# A nanobody against the alkylated DNA nucleotide flippase Atl1

The target is Atl1 from Frigoribacterium sp. CG_9.8: MLAVVEAIPPGRVVTYGDVAAAVGSHAARAVGQTLAHYGSELPWWRVIRASGHPAVDHESQALEQFRAESTPLIRSASGVFRVDLPAARWFP

The starting nanobody, numbered sequentially along its chain, is: QVQLVESGGGLVQAEGSLRLSCLVSGDIDKINERGWYRQAPGKQREFVARISSLGRTYYADSVRGRFTISKDNSKKTLYLQMGSLQPEDTAVYYCRLDSRRSYWGQGTQVTVSS

A model of the two together, with the target as the first chain:
């Protein structure tokens, strides 16, 4: 799991389900828990929810990173952002 | 009070080599990302190379085989060895460090003449 996350290129993203599938697991929630424990030296912002939203409680940190990497984003009229998943999705 | 200071840029002829250094000062915890980016005039900043804490290296396709990223943790320094330089490599090169936020150096100019 950690190696899959480390390999995600800047400007690209995967979902929690994508990570789970890449390691032969169907437990996307376990991916989130593992990243919370071991994510301090991983590009955690590149792993997102299937809705396009970054990790809960880390939206502003994730946005800073997405802008630094030119990750494709979609903004709503309210200013809430999400990742343009079809444009940004990377397949391990 | 984190500062990143690049050095090693300059003017070089095509097929030449340069070595960039990025000295990190200040207290940094738990680094998520270490790498080099570049920005040519009129273009968006683009990824060049990155190195993980375990030493795994990743490169943009345009520089693979020509550039080598490395780090020296004891010296708090990130390096980019650039070989077989071409005019298309002309850009301002930035080092990036991510911890709780993204830190960028001021940039160092690399100019490759034909």
């Amino acid at each position: 799991m950690l190696a899959v996350v480390e390999a995600i290129p800047p400007g690209r993203v995967v979902t929690y389900g994508d990570v789970a599938a890449a390691v032969g697991s169907h437990a996307a929630r376990a991916v989130g828990q593992t990243l919370a424990h071991y994510g301090s030296e991983l590009p955690w912002w590149r792993v997102i929810r299937a809705s396009g939203h970054p990790a809960v409680d880390h939206e502003s940190q994730a946005l800073e990173q997405f802008r630094a990497e030119s990750t494709p984003l979609i903004r709503s009229a309210s200013g809430v952002f999400r990742v343009d998943l079809p444009a940004a999705r990377w397949f391990p | 009070q984190v500062q990143l200071v690049e050095s090693g840029g300059g003017l070089v002829q095509a097929e030449g080599s340069l070595r960039l250094s990025c000295l990190v000062s200040g207290d940094i915890d738990k680094i998520n990302e270490r790498g080099w980016y570049r920005q040519a005039p009129g273009k968006q900043r683009e990824f060049v190379a990155r190195i993980s804490s375990l030493g795994r290296t990743y490169y943009a396709d345009s520089v693979r085989g020509r550039f080598t990223i490395s780090k020296d943790n004891s010296k708090k320094t990130l390096y980019l060895q650039m070989g077989s330089l071409q005019p298309e490599d002309t850009a301002v090169y930035y080092c990036r460090l991510d911890s709780r936020r993204s830190y960028w150096g001021q940039g160092t100019q690399v100019t490759v003449s034909s």

Nothing here has been measured: all structures and all effects on binding are computed predictions.

## Step 1: R56Q

Arg56, in the nanobody's CDR2, forms a salt bridge with Glu6 on a target helix. With glutamine in its place, predicted affinity decreases sharply, and the starting design remains the parent sequence. The variant has no reliable binding geometry. Glutamine can hydrogen-bond but is neutral, so the loss of positive charge near Glu6 is a likely cause.

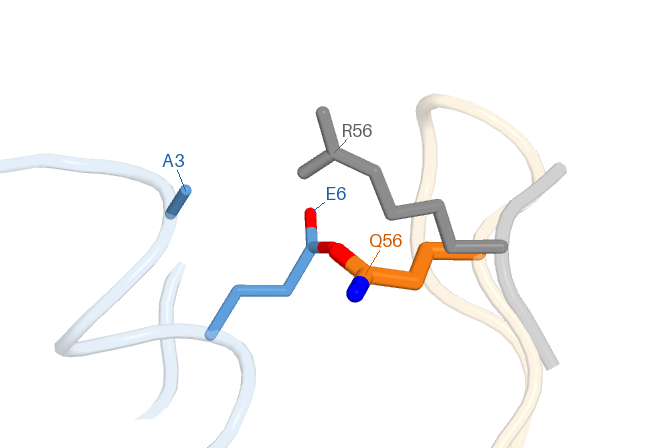
R56Q overlaid on the parent's pose, with the old side chain in gray, the new one in orange and target Ala3 and Glu6 in blue. The close-ups each come from a single predicted structure, whose polar contacts are dashed; the text follows the consensus of the predictions, so the two can differ.

## Step 2: Y58V

Tyr58, also in CDR2, hydrogen-bonds to target Glu6 and lies against both Glu6 and Ala7. The valine variant is predicted to bind far more weakly and is dropped. Its placement is uncertain, but valine probably lacks the reach to cover this helix, and it has no hydroxyl to offer the carboxylate.

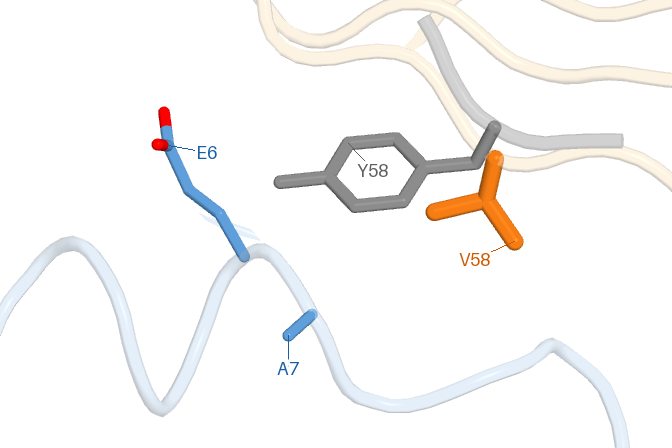
Y58V beside target Glu6 and Ala7.

## Step 3: R96F + D98S

In CDR3, Arg96 packs against target Glu69, forms a salt bridge with it and hydrogen-bonds to Gln65, while sitting near the like-charged Arg46. Its neighbor Asp98 contacts target Trp45 and Gln65.

Computed binding goes down steeply, so neither change is kept. No dependable complex emerges. Phenylalanine would remove the repulsion from Arg46 along with the favorable polar contacts, apparently a poor exchange, although the shorter Ser98 may share the blame.

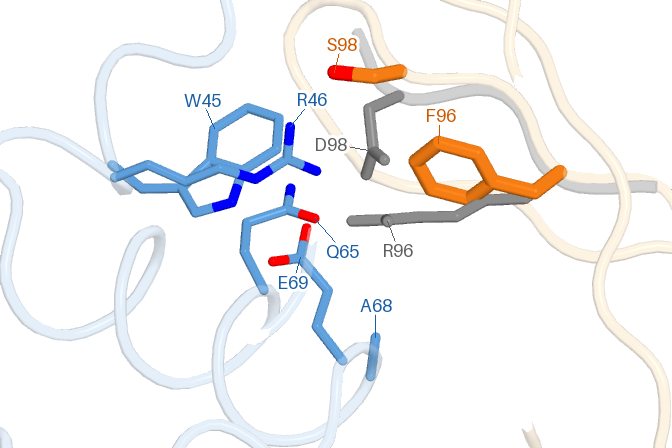
R96F + D98S laid onto the parent's pose, with target Trp45, Arg46, Gln65, Ala68 and Glu69.

## Step 4: R50L + S52G

Arg50 of CDR2 donates hydrogen bonds to the target backbone at Glu6, Ala7 and Ile8, where a helix ends, and rests on Pro10. It too lies near target Arg46. Nanobody Ser52 touches and hydrogen-bonds to Glu6.

The pair comes out far behind in the prediction and is discarded, with its position on the target unresolved. Carbonyls exposed at a helix end suit a positively charged donor, a role leucine cannot fill. Glycine also removes the side chain facing Glu6, so either loss could matter.

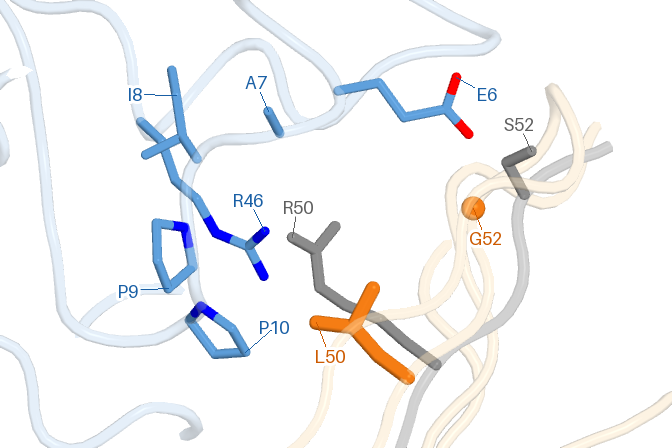
R50L + S52G with target Glu6 through Pro10 and Arg46.

## Step 5: S52N + S53Q

Both CDR2 serines become larger amides: Ser52, which hydrogen-bonds to target Glu6, and Ser53, which only grazes target Glu41. The modelled interaction gets much weaker, and the parent sequence stands. There is no trustworthy pose to inspect. Crowding is possible, but the known contacts do not reveal which change is responsible.

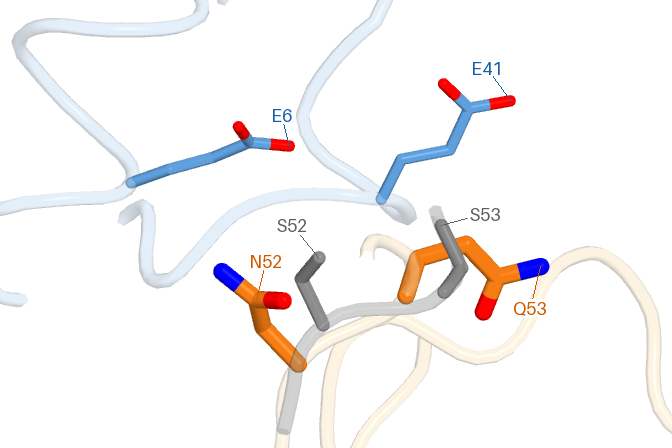
S52N + S53Q near target Glu6 and Glu41.

## Step 6: S102R

Ser102 of CDR3 lightly brushes Glu64, Gln65 and Ala68 on a second target helix. Arginine brings a large decrease in predicted affinity and is not retained. The variant cannot be placed with confidence. Although Glu64 offers an opposite charge, such a long side chain may not fit against the helix face.

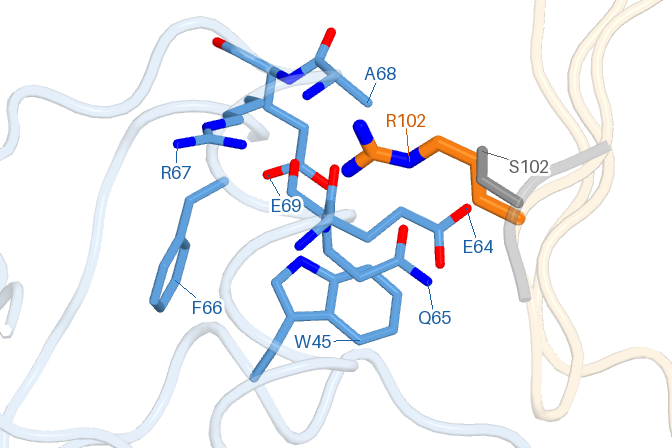
S102R superimposed on the parent's pose, with target Trp45 and Glu64 through Glu69.

## Step 7: K30A + R96Y

Lys30 of CDR1 leans on target Ser40, while nanobody Arg96 engages target Gln65 and Glu69. This variant is predicted to bind much more weakly and is set aside. Its docking is unsettled. Tyrosine can donate a hydrogen bond but, like phenylalanine, cannot replace the salt bridge to Glu69. Trimming Lys30 may add to the loss.

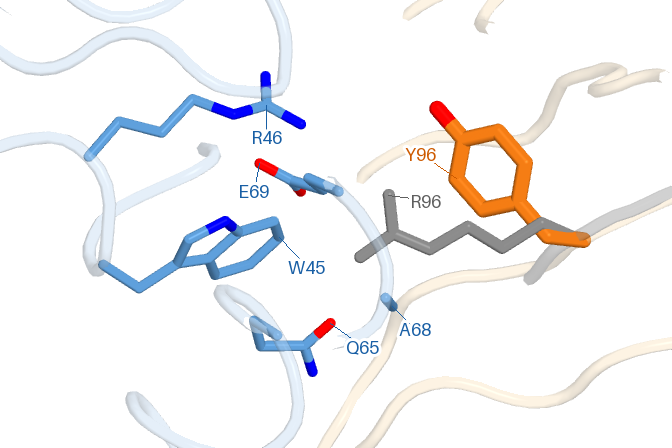
R96Y laid onto the parent's pose, with target Trp45, Arg46, Gln65, Ala68 and Glu69.

## Step 8: R100F

Arg100 in CDR3 makes only glancing contact with target Gln61. With phenylalanine, computed binding is essentially unchanged, and the parent sequence keeps its arginine. The ring skims target Gln61, Glu64 and Gln65 without settling on them. This position seems too peripheral for either charge or aromatic surface to count for much.

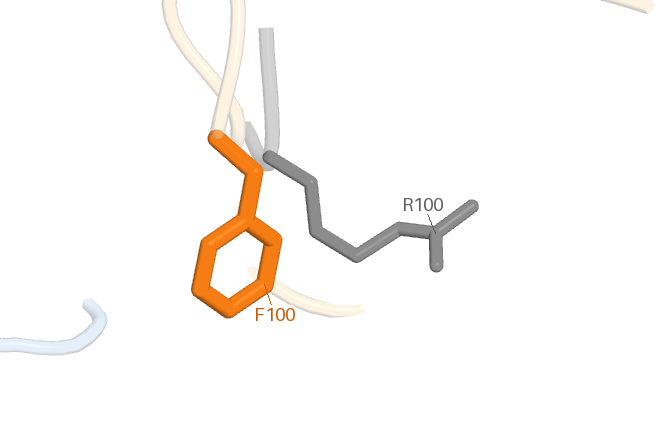
R100F, with no target residue close enough to be drawn.

## Step 9: Y58L + S102G

Leucine replaces the CDR2 tyrosine covering target Glu6 and Ala7, and glycine replaces the CDR3 serine at the edge of target Glu64, Gln65 and Ala68. Predicted affinity decreases greatly, and both changes are abandoned. No well-defined complex results. Given step 2, losing the tyrosine could be enough, so little can be concluded about Gly102.

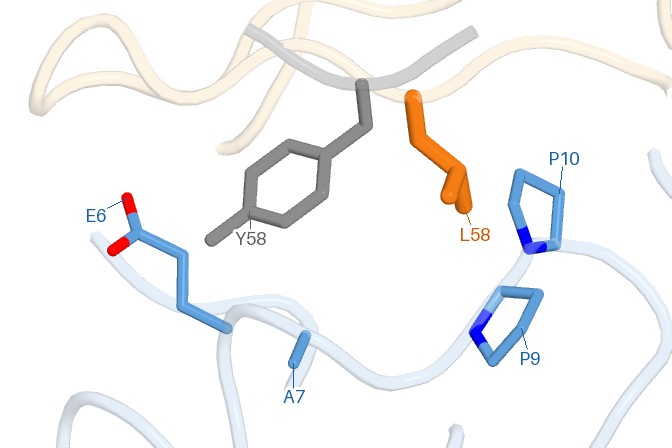
Y58L with target Glu6, Ala7, Pro9 and Pro10.

## Step 10: N32T + Y58I

Asn32 of CDR1 hydrogen-bonds to the target backbone at Gly39, Ser40 and Leu42 and nestles against Leu42 and Trp45. Nanobody Tyr58 supplies its contacts with target Glu6 and Ala7.

In the prediction this pair comes out well behind, and it goes no further. The binding mode is uncertain. Threonine may be too short to reproduce the amide's hydrogen bonds, but isoleucine, like valine and leucine, also lacks tyrosine's ring and hydroxyl.

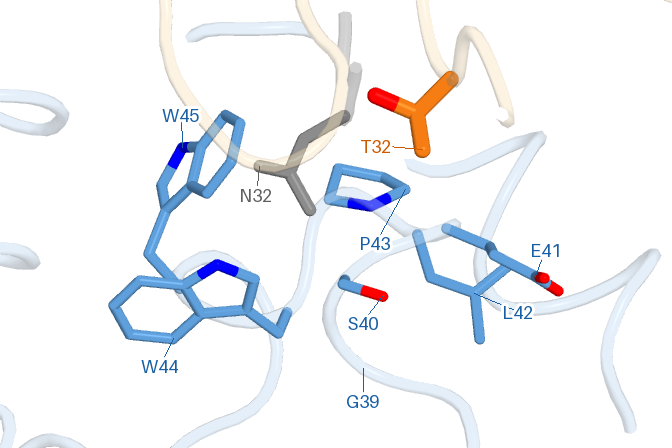
N32T beside target Gly39 through Trp45.

## Step 11: N32R + S52V

Arginine replaces the CDR1 asparagine bonded to the target backbone around Ser40, and valine replaces the CDR2 serine bonded to target Glu6. The variant is predicted to bind more tightly and becomes the parent sequence.

Arg32 keeps the hydrogen bonds to Gly39 and Ser40, loses the one to Leu42, and spreads over Ser40, Glu41, Leu42 and Trp45. Val52 packs against Glu6 with no hydrogen bond. Nanobody framework residues Gln44 and Arg45 now reach target Ser70, and nanobody Glu33 no longer sits close to the like-charged target Glu69. Nanobody Lys30 and Asp98 give up their packing on target Ser40 and Trp45, respectively. Broader packing may explain the gain, but neither change can be credited alone.

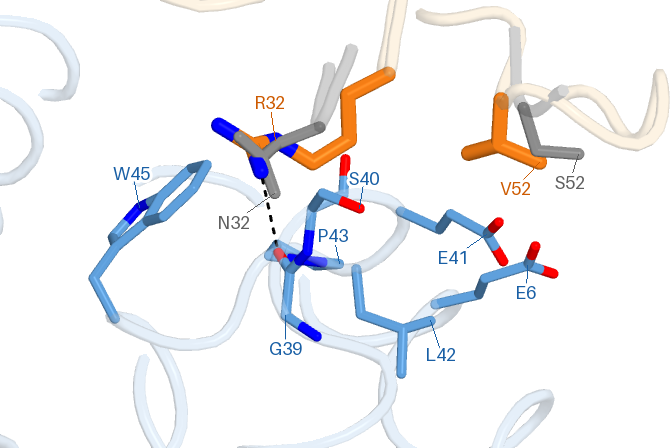
N32R + S52V with target Glu6, Gly39 through Pro43 and Trp45.

## Step 12: R32Y

The new Arg32 lies along the target loop, hydrogen-bonding to the backbone of Gly39 and Ser40. Tyrosine makes the modelled interaction far weaker, so arginine stays. No convincing pose is found. Asparagine and arginine both carry NH donors on side chains that can adjust to this backbone, which a rigid ring probably cannot do.

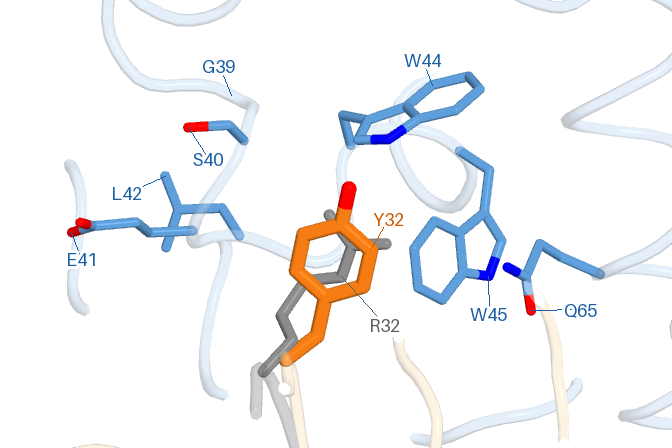
R32Y with target Gly39 through Leu42, Trp44, Trp45 and Gln65.

## Step 13: L54F + R96K

Leu54 of CDR2 is only just in contact with target Glu6, and Arg96 of CDR3 still links target Gln65 and Glu69. Computed binding goes down by a wide margin, leaving the parent sequence in place. The variant's orientation is undetermined. Lysine preserves the charge but may be unable to span both partners as a guanidinium group does. Alternatively, the bulky Phe54 may sit poorly beside Glu6.

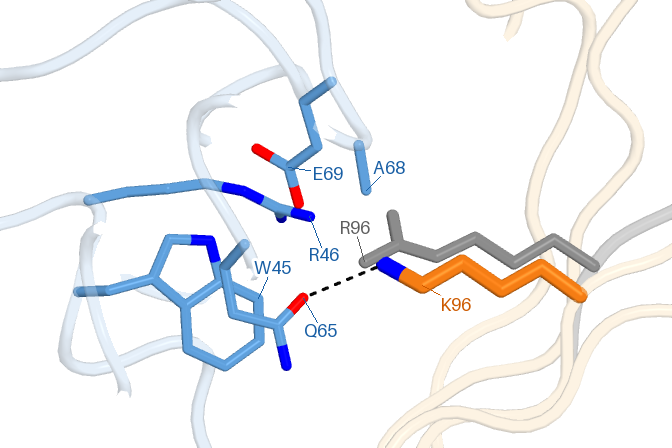
R96K with target Trp45, Arg46, Gln65, Ala68 and Glu69.

## Step 14: R32F + R50W

Aromatic residues replace the nanobody arginines that bond to the target backbone, Arg32 at Gly39 and Ser40, and Arg50 at Glu6 through Ile8. Predicted affinity decreases drastically, and the pair is rejected. The model offers no secure arrangement. Both sites probably need well-placed donors more than bulk: phenylalanine has none, and tryptophan has only a rigidly held NH.

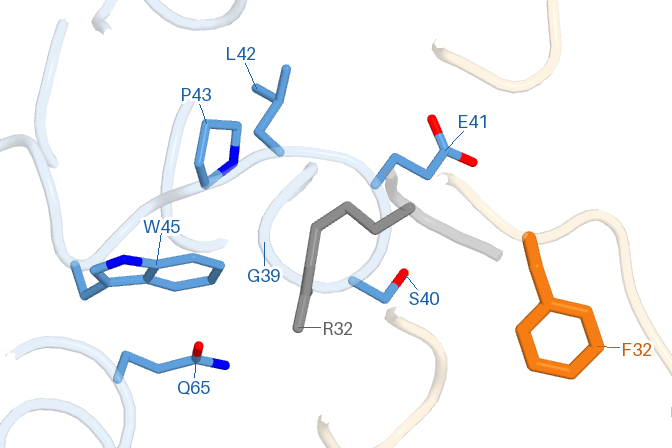
R32F overlaid on the parent's pose, with target Gly39 through Pro43, Trp45 and Gln65.

## Step 15: S102P

In the current parent sequence, Ser102 of CDR3 just reaches target Gln65. With proline, the modelled interaction gets stronger, and the change is carried forward.

Pro102 sits against target Glu64, Gln65 and Ala68. Its compact ring plausibly fits a surface that arginine did not, and it may also stiffen CDR3. Elsewhere, the backbone of nanobody Ser53 and Leu54 gains hydrogen bonds to target Glu6, and Ser53 also bonds to the backbone of target Glu41. The framework contacts with target Ser70 disappear, suggesting a small shift of the whole nanobody.

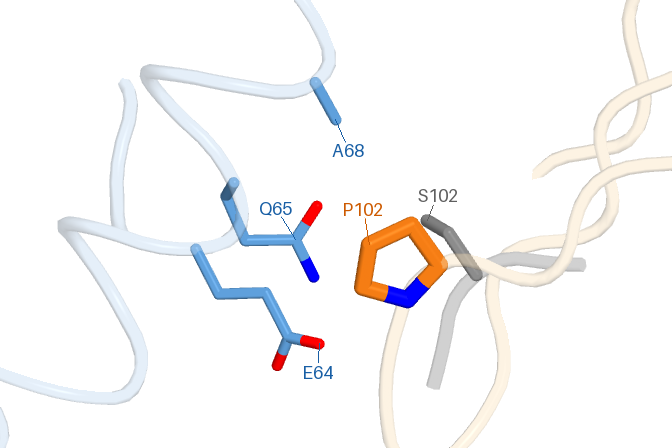
S102P beside target Glu64, Gln65 and Ala68.

## Step 16: R50V + V52A

Two CDR2 side chains shrink: Arg50, which bonds to the target backbone at Glu6 through Ile8 and rests on Pro10, and Val52, which lies against Glu6. The result is predicted to bind more weakly and is not adopted.

Val50 still touches Pro10, and Ala52 still touches Glu6, but the hydrogen bonds from position 50 are gone. The nanobody's framework regains target Ser70, and its Phe47 meets target Pro9. These additions, and relief from the like charge of target Arg46, seem insufficient to offset the lost hydrogen bonds and the smaller residue at 52.

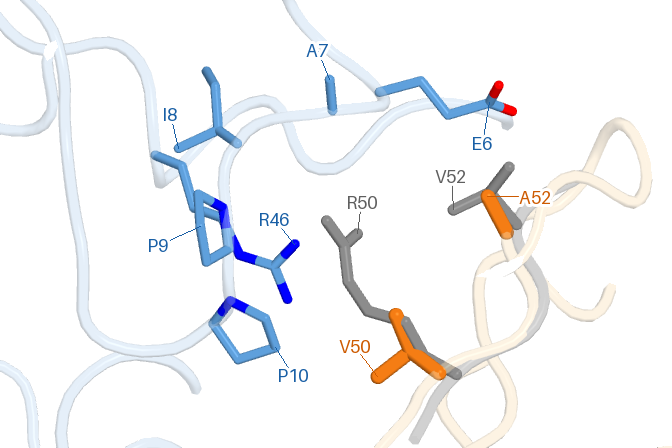
R50V + V52A with target Glu6 through Pro10 and Arg46.

## Step 17: R50S

Here nanobody Arg50, with its hydrogen bonds to the target helix end and its contact with Pro10, is changed alone. Serine comes out far behind in the prediction, so arginine is retained. The pose is again unreliable. A hydroxyl on so short a side chain probably cannot reach the carbonyls, and serine offers little to Pro10. This step isolates the importance of Arg50.

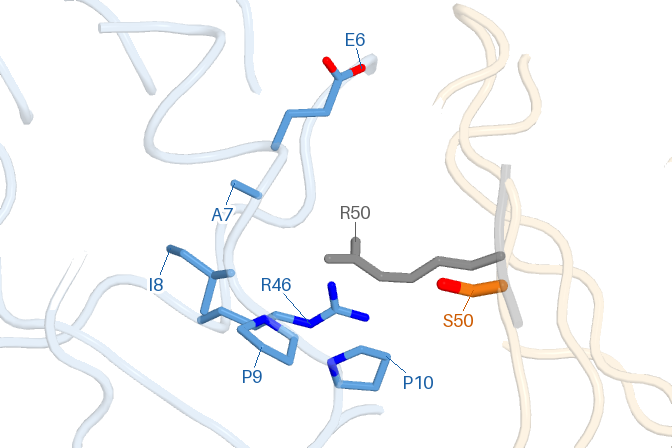
R50S with target Glu6 through Pro10 and Arg46.

## Step 18: R32N + L54R

Arg32 of CDR1 now hydrogen-bonds to the backbone of target Gly39 and covers Ser40 through Leu42 and Trp45. Leu54 of CDR2 packs against target Glu6 and bonds to it through its own backbone. With both replaced, predicted affinity increases, and this variant becomes the parent sequence.

Asn32 recovers the backbone hydrogen bonds to Gly39, Ser40 and Leu42, while Arg54 forms a salt bridge with Glu6 and lies against target Leu2. Nanobody Lys30 gains packing on target Ser40 and Glu41, and Tyr58 on Glu6, although Ser53 loses its hydrogen bonds to the target. The new charge pair and the restored loop bonds are both plausible contributors, and their effects cannot be separated.

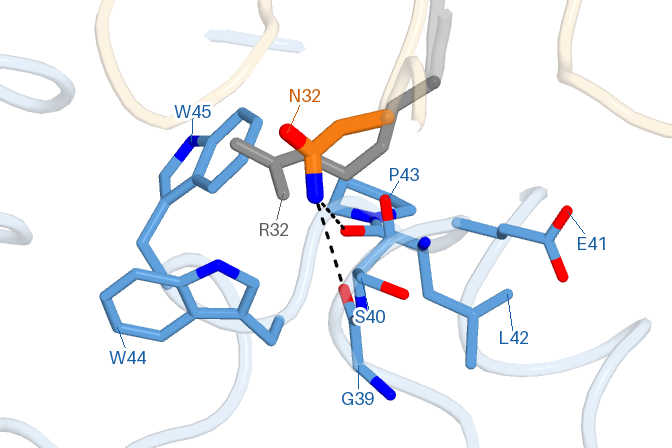
R32N beside target Gly39 through Trp45.

## The final design

The best design overall comes from step 18: QVQLVESGGGLVQAEGSLRLSCLVSGDIDKINERGWYRQAPGKQREFVARIVSRGRTYYADSVRGRFTISKDNSKKTLYLQMGSLQPEDTAVYYCRLDSRRPYWGQGTQVTVSS

It differs from the start by S52V + L54R + S102P, position 32 having returned to asparagine. It is predicted to bind far more tightly than the starting nanobody, and its interface is modelled with confidence.

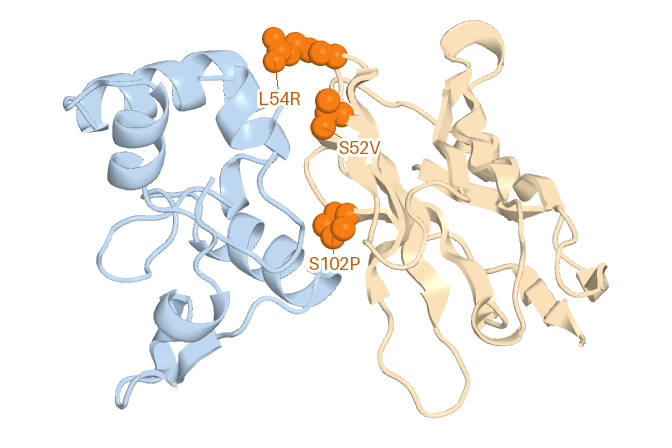
The whole final complex, with the target in pale blue, the nanobody in pale orange and the side chains that differ from the start as orange spheres.

## What the target wants from a binder

The predictions favor hydrogen-bond donors that reach the target's exposed backbone. Nanobody Arg50 suits the helix end at Glu6 through Ile8, despite the nearby target Arg46. At nanobody position 32, asparagine or arginine suits the loop from Gly39 to Leu42.

Around target Glu6, they favor positive charge combined with close packing. Nanobody Tyr58 covers Glu6 and Ala7, and Val52 and Arg54 add packing and a salt bridge, though each arrived with another change. Arg56 matters in the starting design, even though Arg54 forms the salt bridge in the final one.

On the helix from Glu64 to Glu69, the predictions favor a compact proline at nanobody position 102 and arginine at 96, although every replacement of Arg96 had a companion change. Nanobody Glu33 and Arg101 pair with target Arg46 and Glu64, and framework Phe47 and Trp104 cover target Pro10 and Ala68, but none of these is varied. Position 100 appears tolerant.

The predictions argue against aromatic rings at 32, short or hydrophobic residues at 50, aliphatic residues at 58 and a long side chain such as arginine at 102.